Variants of a minibinder against the DNA polymerase III chi subunit

A tryptophan on a helix marked the binding site on the chi subunit of DNA polymerase III from Gammaproteobacteria. Around it lay acidic side chains and loops bearing a phenylalanine and several prolines. All structures and effects on binding described here were computed rather than measured.

Target sequence: MSSATFFLMPDEAEDEQNRLICDKIAQLYRKHKKLRVWARNQQQAEALDELLWQQPSDAFIPHNLHGEGPATGAPVEFCWPEADAVKNRPGYALFNLAEEIPVQAQQSQQLYDIVPADDNGKKTARERYKHYRARGCQMQTEPLTSEQK

Starting 72-residue minibinder: SRIAAIQYRARTFLRLAFEGFDADRIRRLVDGDEYFQTPAEFVAQFPPPKSAGDQRRLEDVAADLKRLKRER

Computed backbone of the complex, before any changes:
């Protein structure tokens, strides 16, 4: 049974949104152990990769950018649209931040996505939602929140 | 603890960045069971990383571990 969960993004600056995304990545890593994050673009992938390097303070999350690290992949791997030579990662959950669902999402049974705060982002998120539903995913929606320690 | 978090990041990064490197030696270097005097000596134990980003992270790890030795 496949699932697709949408996180409602708050109307915050990009830096704060990326910090909240990193908090969610940490939660998803602990749940699934193998997570591929499909960033909006290479710049976002690099920013998230660096944020995970700086934090968390109590447990490091093993991660790599696409093209770095072992051939079998890091537990958390950052990709983006137009990345070359992307390998198959069966058994990974997928967290999509890109406007279009990557074709690699078909490999994953546990799917995550976002609803941007702006009107155009909401329109494209509705199209992605329809795609997951048409695929037969169990659909869920919840606000993006940081985990308290 | 702060020490355990620093050591965990170091071991985890090194195992990812240097596939096939001796995992027990990584543990000994990180835990302080194998000696090094300077961050440069630590870095020299490893082949050149594949990217400039990993080179910077290797240097961060070396500095962290040297700082832990000074604090003991």
């Amino acid at each position: 049974m496949s699932s697709a969960t949408f996180f409602l993004m708050p109307d915050e600056a990009e830096d704060e949104q990326n910090r909240l995304i990193c908090d969610k990545i940490a939660q998803l890593y602990r749940k699934h152990k193998k997570l591929r994050v499909w960033a909006r673009n290479q710049q976002q992938a690099e920013a998230l990769d660096e944020l995970l390097w700086q934090q968390p303070s109590d447990a490091f999350i093993p991660h790599n950018l696409h093209g770095e690290g072992p051939a079998t992949g890091a537990p958390v791997e950052f990709c983006w649209p137009e990345a070359d030579a992307v390998k198959n990662r069966p058994g990974y959950a997928l967290f999509n931040l890109a406007e279009e669902i990557p074709v690699q999402a078909q490999q994953s049974q546990q799917l995550y996505d976002i609803v941007p705060a702006d009107d155009n982002g909401k329109k494209t998120a509705r199209e992605r939602y329809k795609h997951y539903r048409a695929r037969g995913c169990q659909m869920q929606t919840e606000p993006l929140t940081s985990e308290q320690k | 603890s702060r020490i355990a978090a620093i050591q965990y990041r170091a071991r985890t990064f090194l195992r990812l960045a240097f596939e096939g490197f001796d995992a027990d030696r990584i543990r000994r270097l990180v835990d302080g069971d194998e000696y090094f005097q300077t961050p440069a000596e630590f870095v020299a134990q490893f082949p050149p990383p594949k990217s400039a980003g990993d080179q910077r992270r290797l240097e961060d790890v070396a500095a962290d571990l040297k700082r832990l030795k000074r604090e003991r």

The binder met this surface with its first helix, its fourth helix and nearby loops. Each step made one mutation in the best design so far and was compared with that design.

1. The first step put proline in place of the binder's Glu19, a loop residue resting against target Pro70. Computed binding went down, and glutamate stayed. Proline made no lasting contact with the target, probably because its ring lacked the reach of the longer side chain.

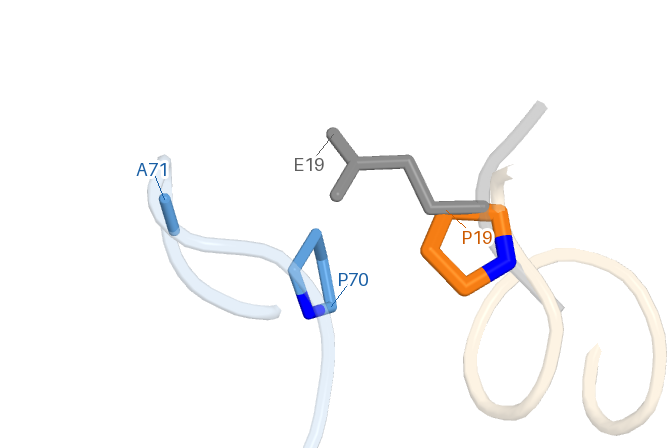
Proline (orange) in place of binder Glu19 (gray), with target Pro70 and Ala71 (blue). Throughout, dashed lines are the polar contacts of just the one model drawn; the discussion ignores those that don't recur across predictions.

2. Lysine went in place of Arg9, which lay in the binder's first helix against target Trp53 and Phe60 and hydrogen-bonded to the Trp53 backbone. The calculation strongly favored the mutation, and it was carried forward. Lysine made the same contacts, so these did not explain the gain; perhaps its smaller tip fitted more easily beside the rings.

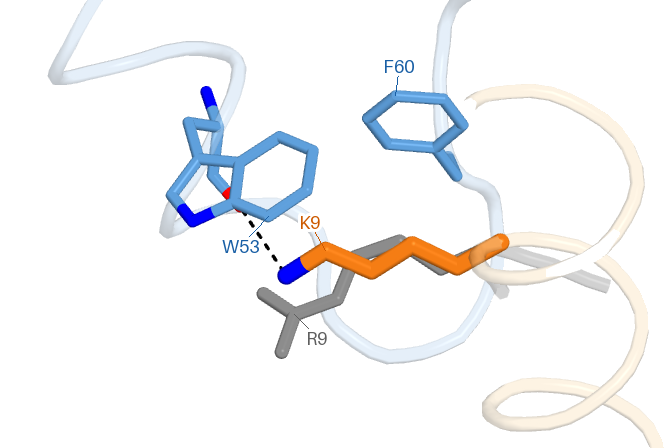
Lysine in place of binder Arg9, with target Trp53 and Phe60.

3. In the binder's fourth helix, serine was tried in place of Asp60, which only grazed target Trp53. Computed binding was essentially unchanged, and aspartate was retained. Serine was just as peripheral, suggesting that the charge mattered little. Elsewhere, binder Lys50 gained a hydrogen bond to the backbone of target Gly69.

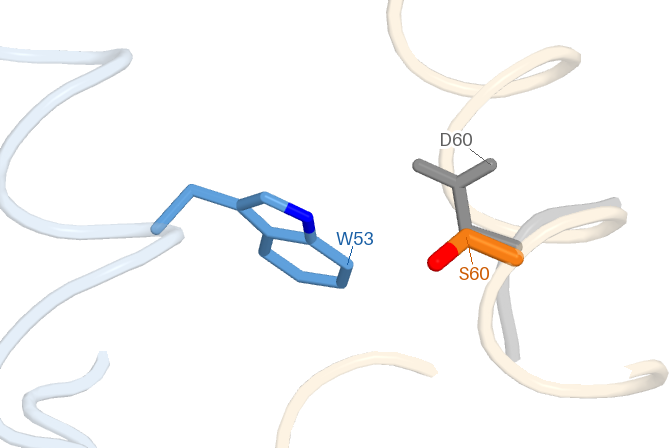
Serine in place of binder Asp60, with target Trp53.

4. Next came lysine in place of binder Arg57. From the fourth helix, the arginine formed salt bridges with target Asp49 and Glu50, hydrogen-bonded to the Asp49 backbone and leaned on Trp53. By the model, the variant was about as likely to bind, so arginine stayed. Lysine kept the Asp49 salt bridge and the Trp53 contact, which apparently sufficed.

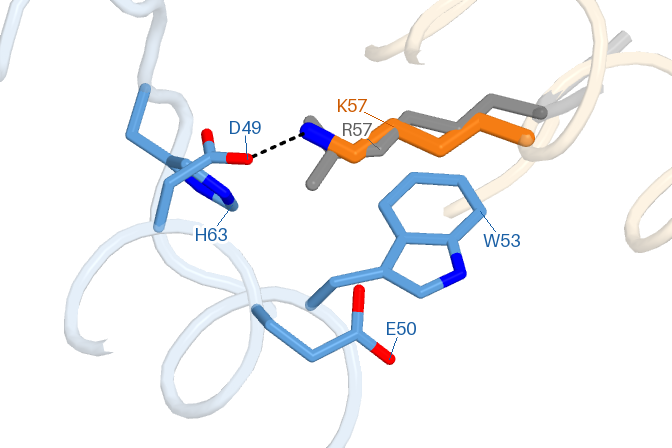
Lysine in place of binder Arg57, with target Asp49, Glu50 and Trp53.

5. Glutamate was put in place of Leu16, where the binder's first helix met target loop residues Pro62, Pro70 and Ala74. Computed binding fell sharply, and the mutation was dropped. The variant could not be placed reliably on the target. A carboxylate would probably have had to shed water against this nonpolar patch with little in return.

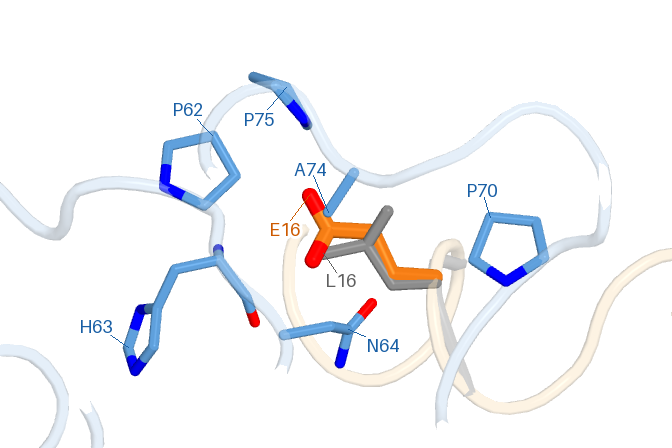
Glutamate in place of binder Leu16, overlaid on the earlier pose, with target Pro62, Pro70 and Ala74.

6. The binder's fourth helix received arginine in place of Gly53, which had no persistent contact with the target. This was favored by the calculation and became the best design so far. The arginine formed salt bridges with target Asp49 and Glu68 and touched Leu65. That charge pairing likely outweighed the loss of the hydrogen bond from binder Ser51 to target Glu68.

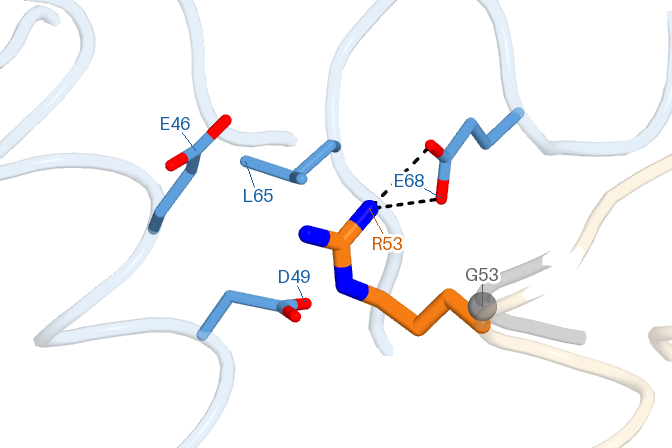
Arginine in place of binder Gly53, with target Glu46, Asp49, Leu65 and Glu68.

7. Phenylalanine went in place of binder Leu16, the residue covering target Pro62, Pro70 and Ala74. The mutation was expected to hurt and was not kept. The ring touched target Pro62 and Pro75 but lost Pro70 and Ala74, suggesting that shape mattered here as well as hydrophobicity.

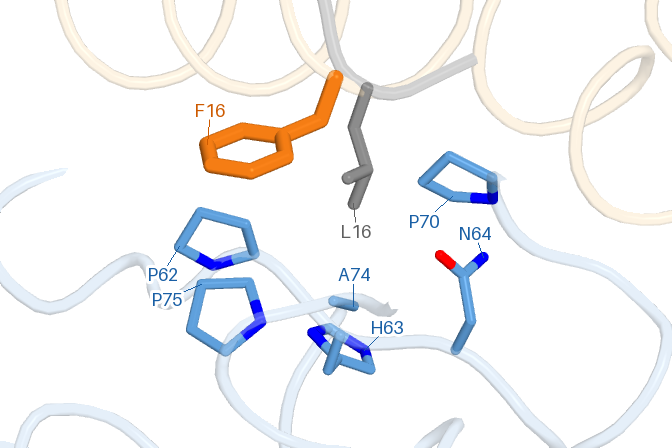
Phenylalanine in place of binder Leu16, with target Pro62, Pro70, Ala74 and Pro75.

8. Glutamine was then tried in place of binder Leu16, against the same prolines and alanine. The model made this variant less likely to bind, so leucine remained. Glutamine held on to target Pro70 alone; its polar amide was presumably a poor match for the rest of the patch.

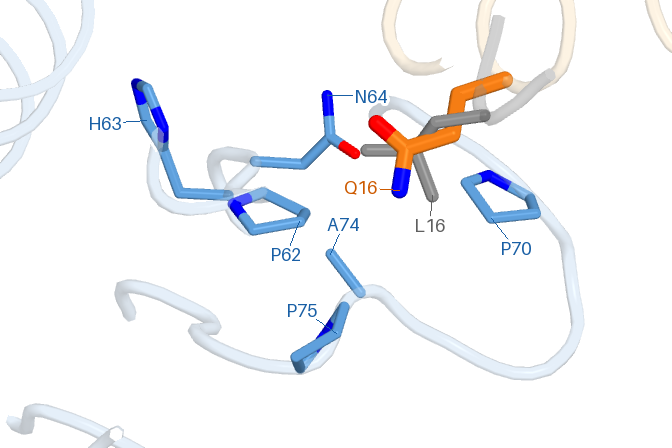
Glutamine in place of binder Leu16, with target Pro62, Pro70 and Ala74.

9. This step put methionine in place of binder Arg57, the partner of target Asp49, Glu50 and Trp53. The calculation strongly disfavored it, and arginine was kept. No dependable bound arrangement emerged. Since lysine had been tolerated, the likely cause was the loss of positive charge beside the target's acids.

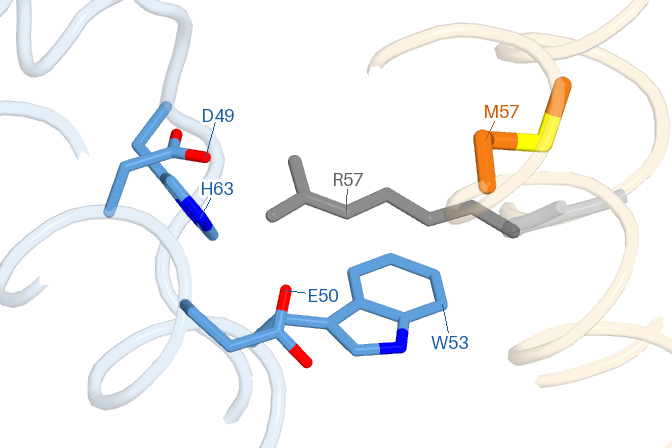
Methionine in place of binder Arg57, overlaid on the earlier pose, with target Asp49, Glu50 and Trp53.

10. Tryptophan was introduced in place of binder Asp60, which in the best design so far hydrogen-bonded to target Trp53. Computed binding dropped steeply, and aspartate stayed. The new ring lay against target Trp53 without that bond. Serine had earlier been harmless, so excess bulk was a plausible cause, possibly along with the lost bond.

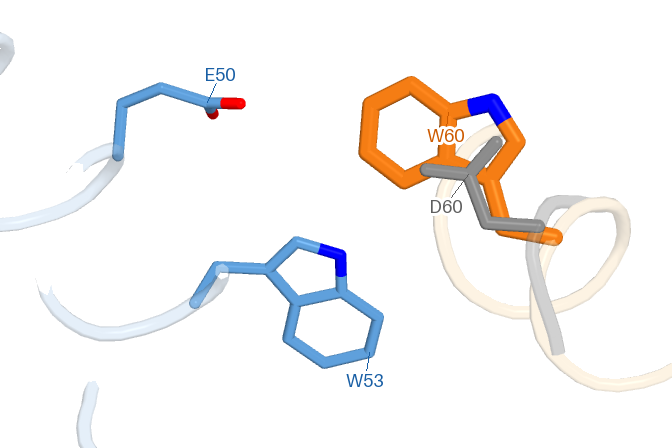
Tryptophan in place of binder Asp60, with target Glu50 and Trp53.

11. In the binder's first helix, valine went in place of Tyr8, which rested on target Phe60. The mutation was disfavored by the calculation and set aside. Valine had no stable target contact, probably being too short to reach the ring. Binder Arg53 gained packing against target Glu68, while binder Asp60 lost its hydrogen bond to target Trp53.

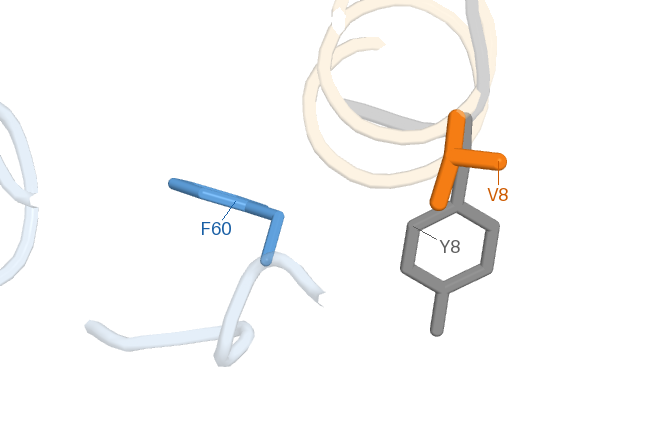
Valine in place of binder Tyr8, with target Phe60.

12. Tryptophan was tried in place of binder Lys9, which touched target Trp53 and Phe60 and bonded to the Trp53 backbone. It was expected to hurt badly, so lysine remained. Tryptophan still touched both rings but lacked the backbone hydrogen bond. Arginine and lysine had both made that bond, suggesting that aromatic packing could not replace it.

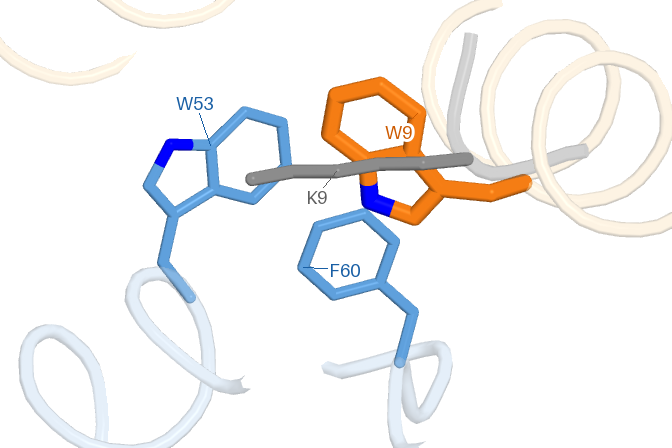
Tryptophan in place of binder Lys9, with target Trp53 and Phe60.

13. Histidine came in place of binder Arg57, which bridged target Asp49 and Glu50 alongside Trp53. By the model, this variant was far less likely to bind, and it was discarded. Histidine touched target Trp53 and hydrogen-bonded to Glu50 but formed no salt bridge, probably because it was short and largely neutral. New packing of binder Arg53 on target Asp49 and binder Asp60 on target Trp53 did not compensate.

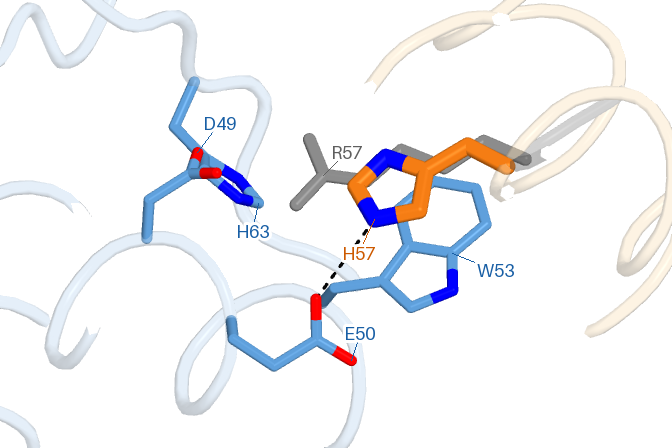
Histidine in place of binder Arg57, with target Asp49, Glu50 and Trp53.

14. Phenylalanine was put in place of binder Glu19, the loop residue beside target Pro70. Computed binding went far down, and glutamate was retained. The binder shifted, leaving the phenylalanine just brushing target Trp53. Binder Gln7 now met target Asp58, and binder Arg11 met target Ser57 and Ala59. The likely cost lay in the contacts lost: binder Ala5 with target Asp58, binder Tyr8 with target Phe60, and binder Lys9's hydrogen bond to the target backbone.

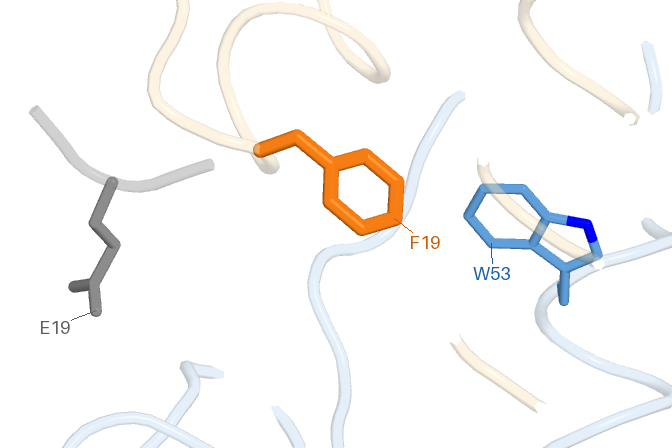
Phenylalanine in place of binder Glu19, with target Trp53 and the old binder overlaid on the new pose.

15. Aspartate went in place of Phe13, which pressed on target Trp53 from the binder's first helix. The calculation heavily disfavored the mutation, and it was not adopted. The model could not settle on a trustworthy complex, plausibly because a small acid was a poor cover for the tryptophan ring in an already acidic site.

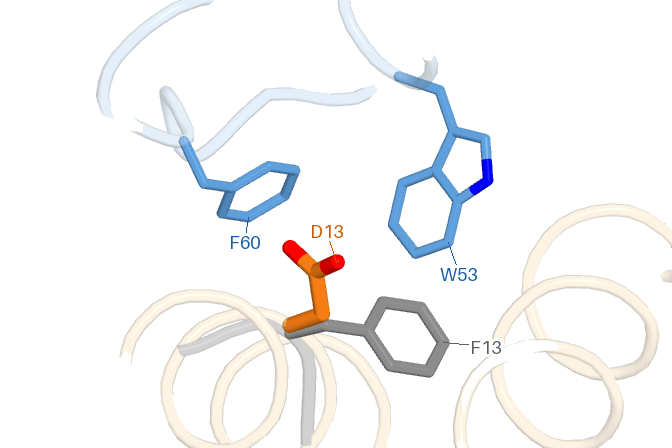
Aspartate in place of binder Phe13, overlaid on the earlier pose, with target Trp53 and Phe60.

16. Threonine was tried in place of binder Leu16, which spanned target Pro62, Pro70 and Ala74. Computed binding declined, and leucine stayed. Threonine only skimmed target Pro70 and seemed too short to fill the space.

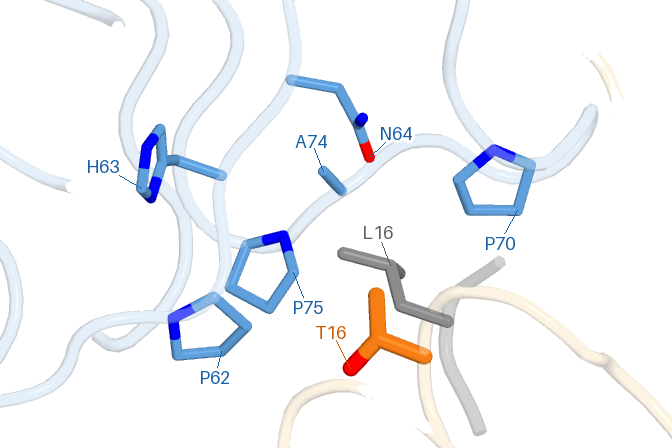
Threonine in place of binder Leu16, with target Pro62, Pro70 and Ala74.

17. Arginine followed in place of binder Leu16, on that same nonpolar patch. It was expected neither to help nor to hurt, leaving the best design so far unchanged. Arginine preserved leucine's contacts and hydrogen-bonded to target Asn64 and the Gly73 backbone, while binder Asp60 gained packing against target Trp53. Its long aliphatic stem probably stood in for leucine, with the new bonds offsetting the cost of a charged tip.

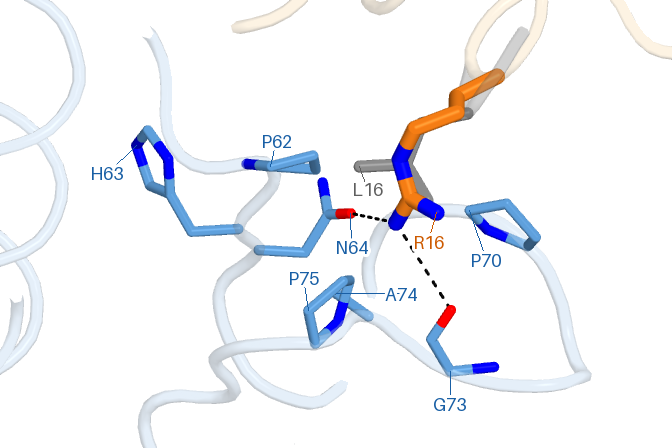
Arginine in place of binder Leu16, with target Pro62, Asn64, Pro70, Gly73 and Ala74.

18. In the binder's fourth helix, leucine went in place of Asp54, which made only glancing contact with target Asn64 and Glu68. Computed binding went up, and the mutation was kept. Leucine settled against target Glu68, probably trading charge repulsion for packing. Binder Ala5 and Lys9 gained contact with target Ser57, and binder Lys50 with target Glu68. Meanwhile binder Arg53 left target Leu65, and binder Arg57 lost its bond to the backbone of target Asp49.

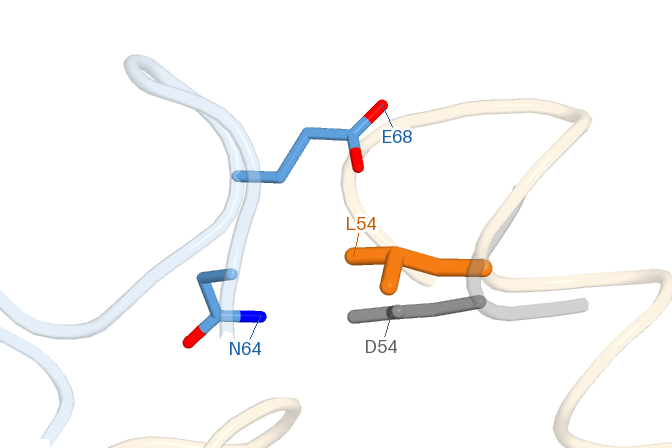
Leucine in place of binder Asp54, with target Asn64 and Glu68.

The best design overall carried lysine in place of Arg9, arginine in place of Gly53 and leucine in place of Asp54. Its interface was predicted with confidence, and its computed binding was far above that of the start.

Final sequence: SRIAAIQYKARTFLRLAFEGFDADRIRRLVDGDEYFQTPAEFVAQFPPPKSARLQRRLEDVAADLKRLKRER

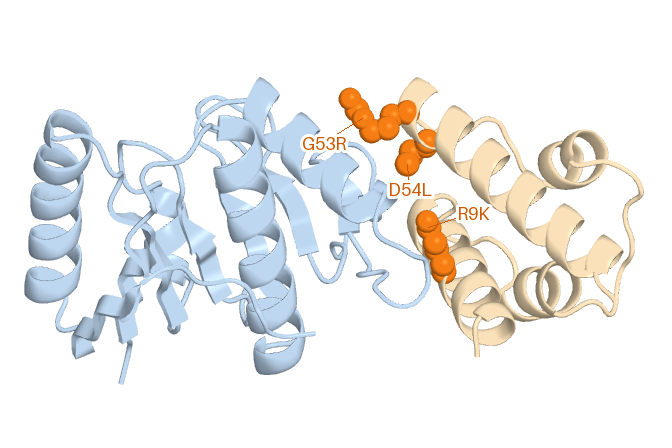
The final complex, with the target pale blue, the binder pale orange and the side chains that differ from the start as orange spheres.

The predictions favored a binder that surrounded target Trp53 and Phe60. Binder Phe13 and Val61 lay against the tryptophan, Tyr8 and Thr12 against the phenylalanine, and Lys9 touched both while bonding to the target backbone. The target's proline patch was best served by leucine or arginine at binder position 16, with Glu19 alongside. For target Glu46, Asp49, Glu50 and Glu68, the model preferred long, positive side chains at binder positions 53 and 57, and leucine over an acid at 54. The binder changes it disfavored were acids at 13 or 16, phenylalanine, glutamine or threonine at 16, a short side chain at 8, loss of charge at 57, proline at 19, and bulky aromatics at 9, 19 or 60.